Designing a nanobody against a CheX-like protein from Virgisporangium

A lone tyrosine is the only aromatic residue in a mostly helical site on our target, a chemotaxis phosphatase CheX-like domain-containing protein from Virgisporangium. It shares that surface with leucines, isoleucines, small residues and several acidic side chains.

The target sequence: MTTHEMPQESDLWAITEMIWASYLDPLGENPLMAGAAPHKDDDVHGSVSVTGAWDGQVVVTFSQVAAQRATAALLGIDFEEVSSADVMDAVGELVNIIGGSVKSLMPQPTVLSLPSVRTGPPGELVGTEMLVLTGTWMEEPVSIAVLESADAYAGTGGTSR

The starting binder, a nanobody (VHH): EVKLVESGGGLVQPGGSLRLSCAASGSNSYMARMGWYRQTPGKQRDLVADIRLSSRTKYGDSVKGRFTISRDNTKNTVYLQMNSLKPEDTAVYYCYGKQFGGPEYWGQGTQVTVSS

Every structure here is a computed model, and every binding outcome is a prediction drawn from those models rather than a measurement. Residues are numbered sequentially along each chain, not by an antibody scheme. Each step makes substitutions in the current lead, the best design so far, and is judged against it. The starting nanobody has no reliably modeled position on the target.

Step 1. R52→K in the binder's CDR2 loop and K98→N in CDR3 give a predicted loss. Neither this variant nor the starting design docks convincingly, so contacts cannot explain the difference, and the start remains the current lead.

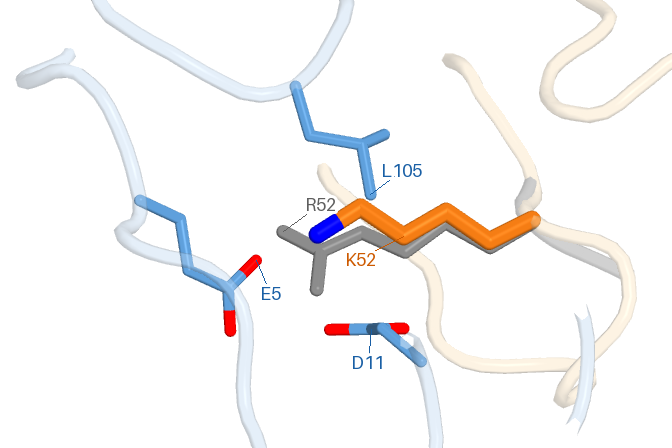
R52→K near target E5, D11 and L105, with the old binder laid onto the new pose, the old side chain gray, the new one orange and target residues blue. In every panel, a dashed line is a polar contact in that particular model; the text counts only contacts that most of the models share.

Step 2. F100→G and G101→R, both in CDR3, also bring a predicted loss. The pair removes an aromatic ring and adds a positive charge, but there is still no dependable interface to interpret. Both are dropped.

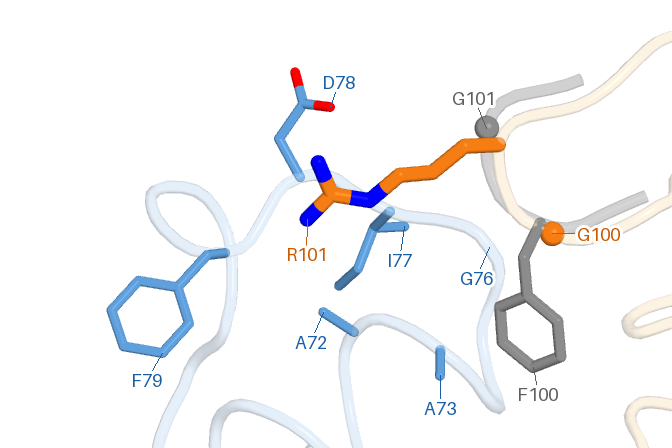
F100→G and G101→R near target A73, G76, I77 and D78, with the old binder laid onto the new pose.

Step 3. L53→K in CDR2 produces a large predicted gain and becomes the current lead. The nanobody now takes a defined position, with the lysine resting against target D89 and forming a salt bridge to it. A positive side chain plausibly suits this acidic stretch of helix better than leucine does.

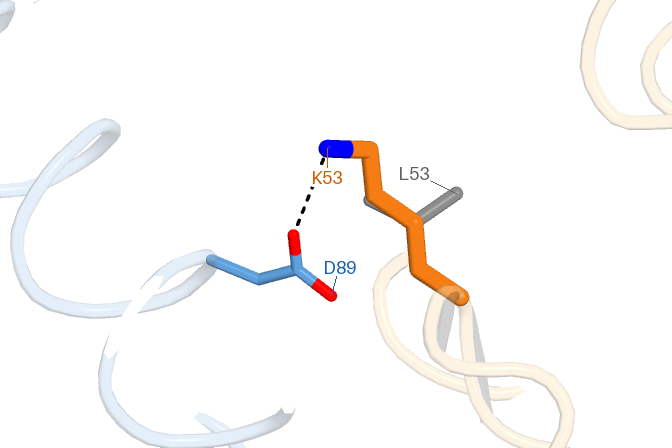
L53→K beside target D89.

Step 4. R56→T in CDR2 and G101→I in CDR3 yield a predicted gain, and both are kept. The arginine lay against target S83, whereas threonine only grazes S83 and D86. Position 101 trades a backbone hydrogen bond with target L74 for packing against Y23 and I97. Binder K98 picks up a hydrogen bond to the L74 backbone but leaves L75 and G76, and binder R52 loses its salt bridge to E81. The new hydrophobic contact may outweigh those losses, though neither substitution is tested alone.

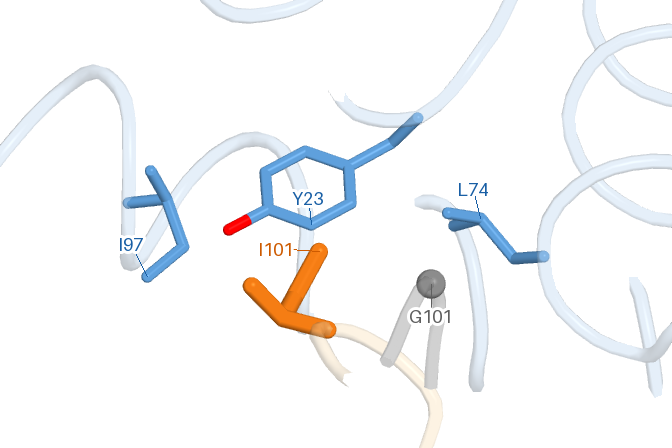
G101→I with target Y23, L74 and I97.

Step 5. A32→W in CDR1 causes a large predicted loss. Alanine sits against target L75, and with tryptophan the model can no longer place the binder reliably. The ring is probably too big for the space.

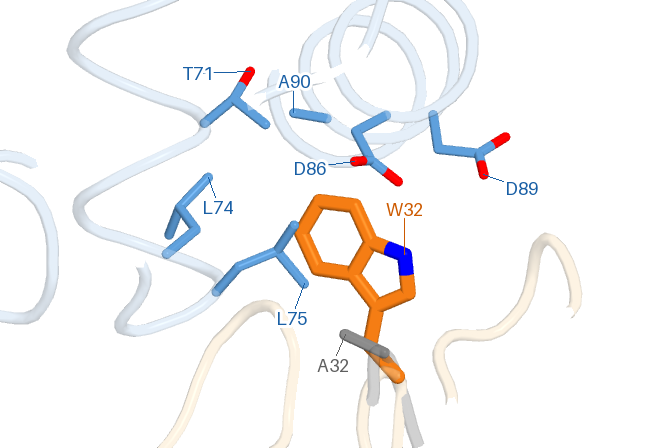
A32→W among target L74, L75, D86 and D89.

Step 6. With A32→T in CDR1 and G102→P in CDR3, the predicted loss is again large. In the current lead, A32 meets target L75 and G102 brushes Y23, but the variant has no trustworthy docking. A branched threonine could crowd the interface, proline could distort the loop, or both.

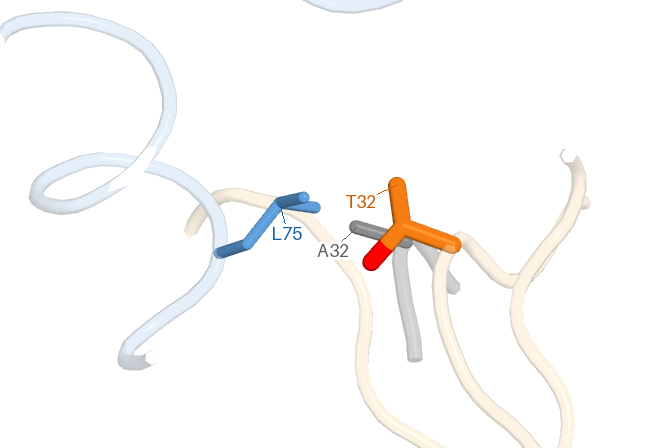
A32→T beside target L75.

Step 7. A32→L on its own leads to a large predicted loss. Leucine is a natural chemical partner for target L75, yet the defined binding arrangement disappears. That suggests a problem of size rather than polarity.

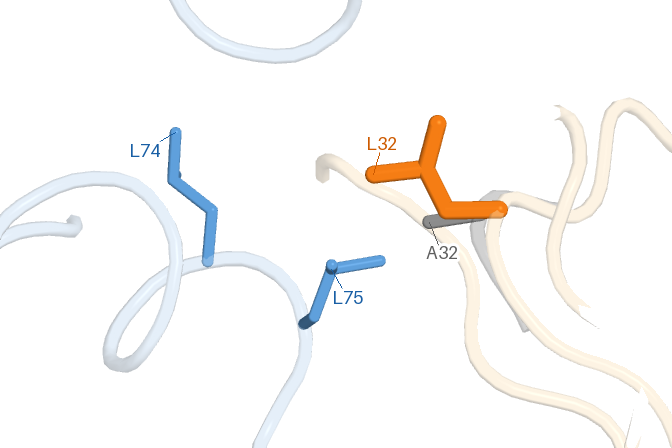
A32→L with target L74 and L75.

Step 8. Pairing A32→L with T56→H in CDR2 gives another large predicted loss. Histidine replaces a residue that only skims target S83 and D86, and it does not restore the docking lost with leucine alone. The current lead keeps A32 and T56.

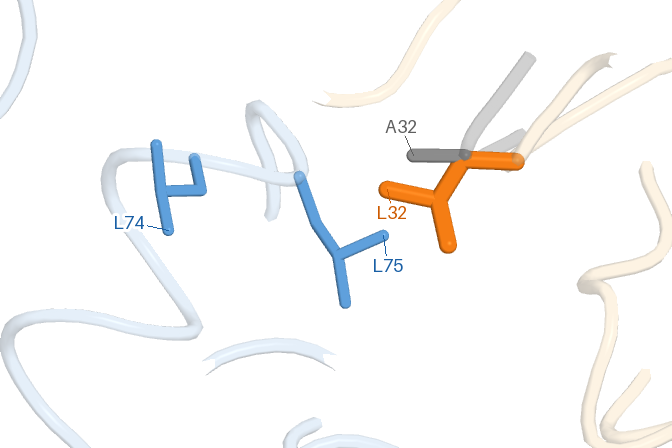
A32→L near target L74 and L75.

Step 9. S54→N in CDR2 results in a predicted loss. Serine nestles against target A85 and D86, hydrogen bonds to D86 and makes a backbone hydrogen bond to D89. Asparagine retains only the A85 contact and the bond to D86, so the smaller serine, which stays, seems to fit this helix more closely.

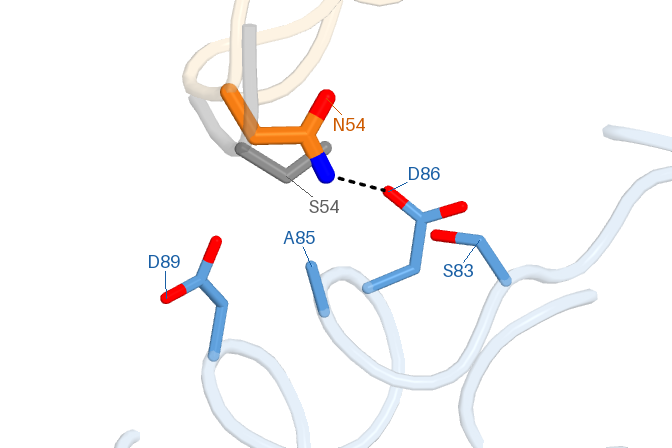
S54→N with target S83, A85, D86 and D89.

Step 10. K58→R in CDR2 earns a predicted gain and joins the current lead. Both side chains lie against target E81 and form a salt bridge with it, while binder K53 loses its bridge to D89. Arginine's broad charged group may pair better with glutamate, but the contacts do not explain the improvement.

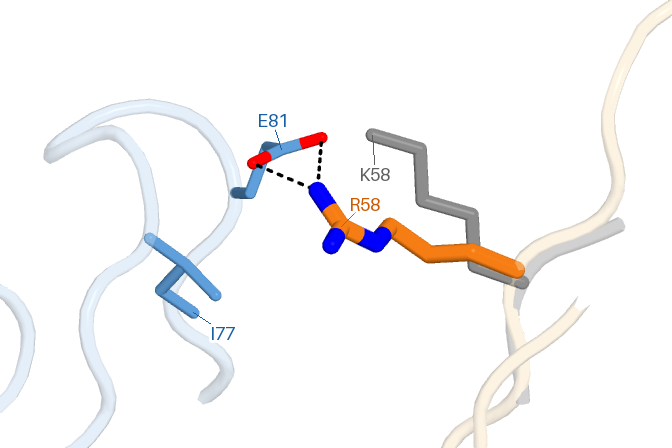
K58→R beside target I77 and E81.

Step 11. R33→Y in CDR1 brings a large predicted loss. Arginine hydrogen bonds to the backbone of target L75 and G76 and leans on I77, whereas tyrosine merely contacts L75. Backbone carbonyls are often exposed where a helix ends, and arginine's several hydrogen bond donors probably serve them better. R33 stays.

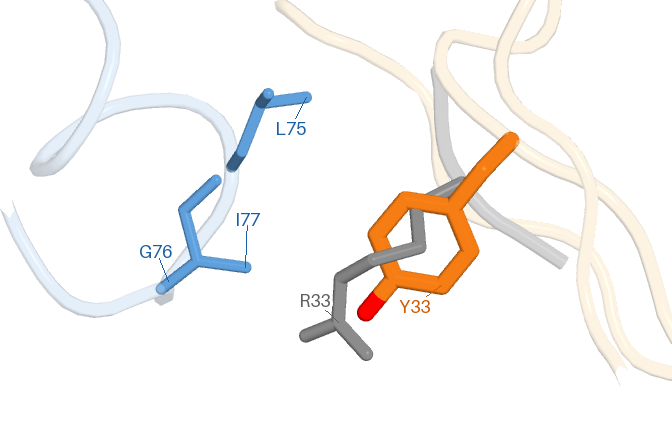
R33→Y with target L75, G76 and I77.

Step 12. Y30→I in CDR1 and P103→G in CDR3 deliver a predicted gain, and both carry forward. Neither position touches the target consistently, before or after. Elsewhere, binder R52 now meets target L75, and binder K98 regains G76. An indirect effect on loop shape is plausible, and either substitution could be responsible.

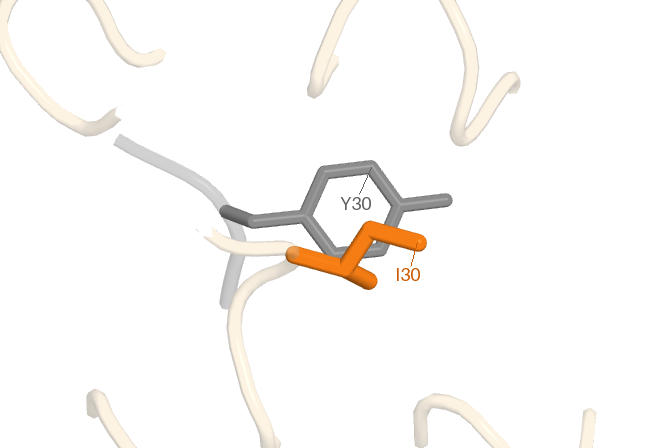
Y30→I, with no target residue close enough to be drawn.

Step 13. A32→L, now made in the updated lead, comes out as a large predicted loss. Here alanine only lightly touches target L74 and L75, and leucine packs against both. However, binder K98 loses its hydrogen bond to L74 and its contact with G76, and binder F100 leaves L75. The extra bulk appears to make its own contacts at the expense of CDR3.

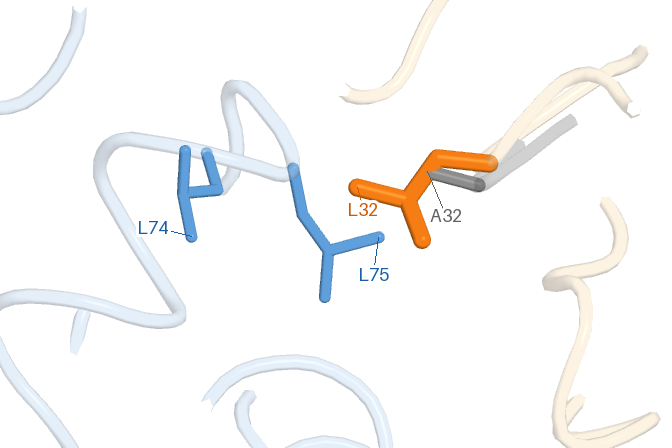
A32→L alongside target L74 and L75.

Step 14. F100→Y and G102→L in CDR3 amount to a predicted loss. Tyrosine keeps the ring's contacts with target L74, L75, D89, A90 and E93 and adds a hydrogen bond to D89, while position 102 loses its faint touch on Y23. In CDR2, R52 shifts from target L75 to I77, S54 packs against D86 and T56 bonds to S83. Binder K98 loses its bond to the L74 backbone, which may matter more than the additions, though the cause is unresolved. Neither substitution is kept.

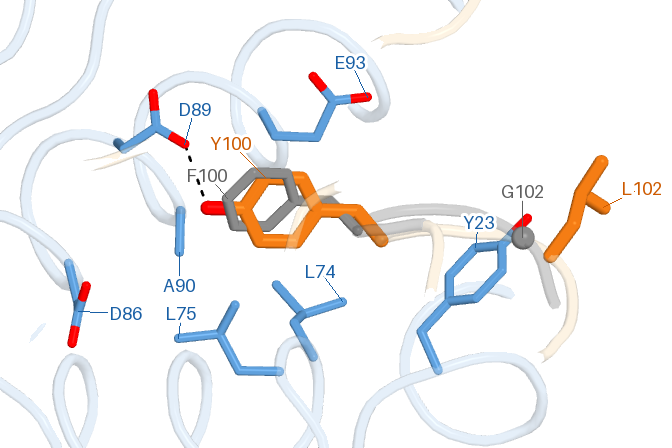
F100→Y and G102→L among target Y23, L74, L75, D89 and E93.

Step 15. F100→H and I101→E in CDR3 incur a large predicted loss. Histidine retains only target L74 and E93, and glutamate keeps Y23 but loses I97. Binder R58 also loses its salt bridge to E81, although binder R52 gains packing on D86 and T56 a bond to S83. Polar replacements likely cover the hydrophobic patch poorly, and the acidic surface may repel glutamate.

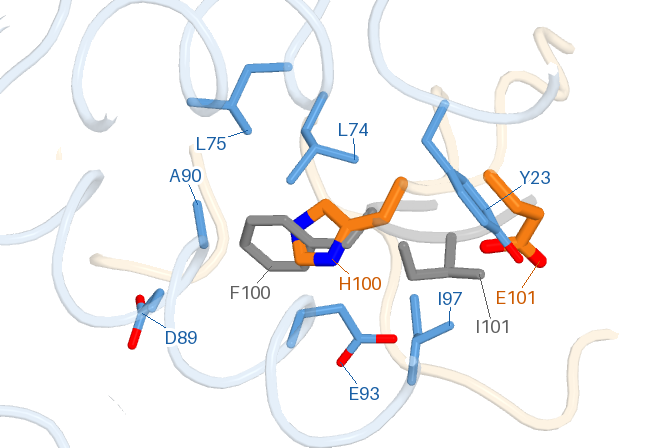
F100→H and I101→E with target Y23, L74, L75, E93 and I97.

Step 16. For R52→F with K53→D in CDR2, the outcome is a large predicted loss. In the current lead, R52 touches target L75, hydrogen bonds to the E81 backbone and forms a salt bridge with D86, while K53 rests on D89. The variant cannot be placed with confidence, plausibly because it removes two positive charges and sets a negative one against an acidic helix.

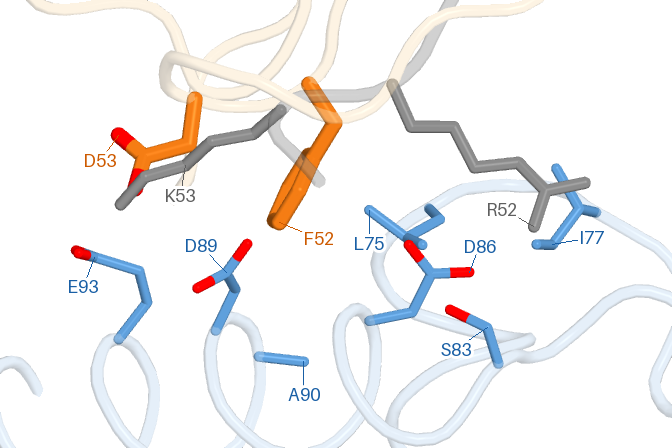
R52→F and K53→D near target L75, I77, D86 and D89.

Step 17. R33→H in CDR1 and R52→F in CDR2 produce a large predicted loss. Histidine contacts target L75 and keeps the hydrogen bond to its backbone, but gives up G76 and I77. Phenylalanine lies against L75, I77 and D86 without arginine's hydrogen bond or salt bridge, and binder K98 slips off G76. Packing seems a poor replacement for these polar links, though the two effects cannot be separated.

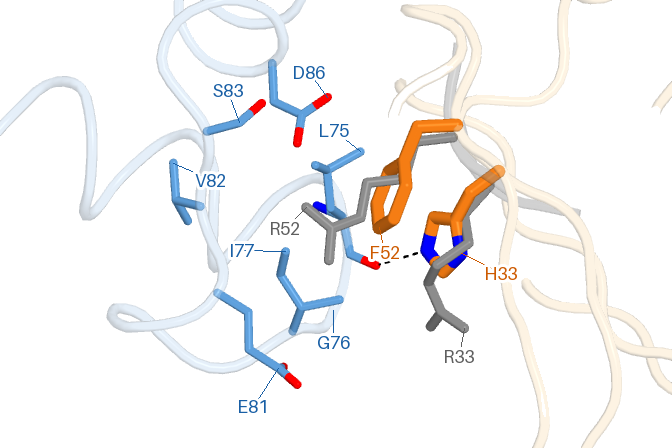
R33→H and R52→F with target L75, G76, I77, E81 and D86.

The best design overall is the one from step 12, a large predicted gain over the start with a confidently modeled interface. It carries Y30→I, L53→K, R56→T, K58→R, G101→I and P103→G.

Its sequence: EVKLVESGGGLVQPGGSLRLSCAASGSNSIMARMGWYRQTPGKQRDLVADIRKSSTTRYGDSVKGRFTISRDNTKNTVYLQMNSLKPEDTAVYYCYGKQFIGGEYWGQGTQVTVSS

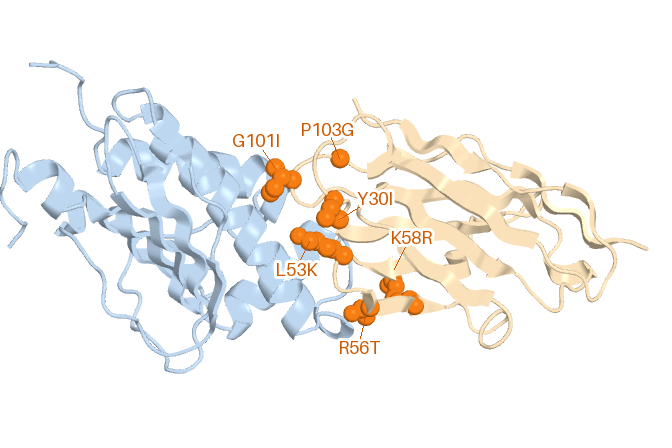
The whole final complex, with the target pale blue, the binder pale orange and side chains that differ from the start as orange spheres.

The predictions favor a binder that meets this target's acidic residues with a positive CDR2: R52 at target D86, K53 against D89 and R58 at E81, with a small S54 hydrogen bonding to D86. They favor long hydrogen bond donors, binder R33 and K98, along the target backbone from L74 to G76. They also favor hydrophobic side chains in CDR3, with F100 over target L74, L75 and A90, and I101 against Y23 and I97.

The clearest thing to avoid is added bulk at binder position 32, where every replacement tried for alanine comes with a large predicted loss. The models also disfavor designs that swap the arginines at 33 or 52 for rings, or that bring acidic residues to 53 or 101, although most of those substitutions are tested only in pairs. An added contact appears to be worth little if it displaces the hydrogen bonds to the target's backbone.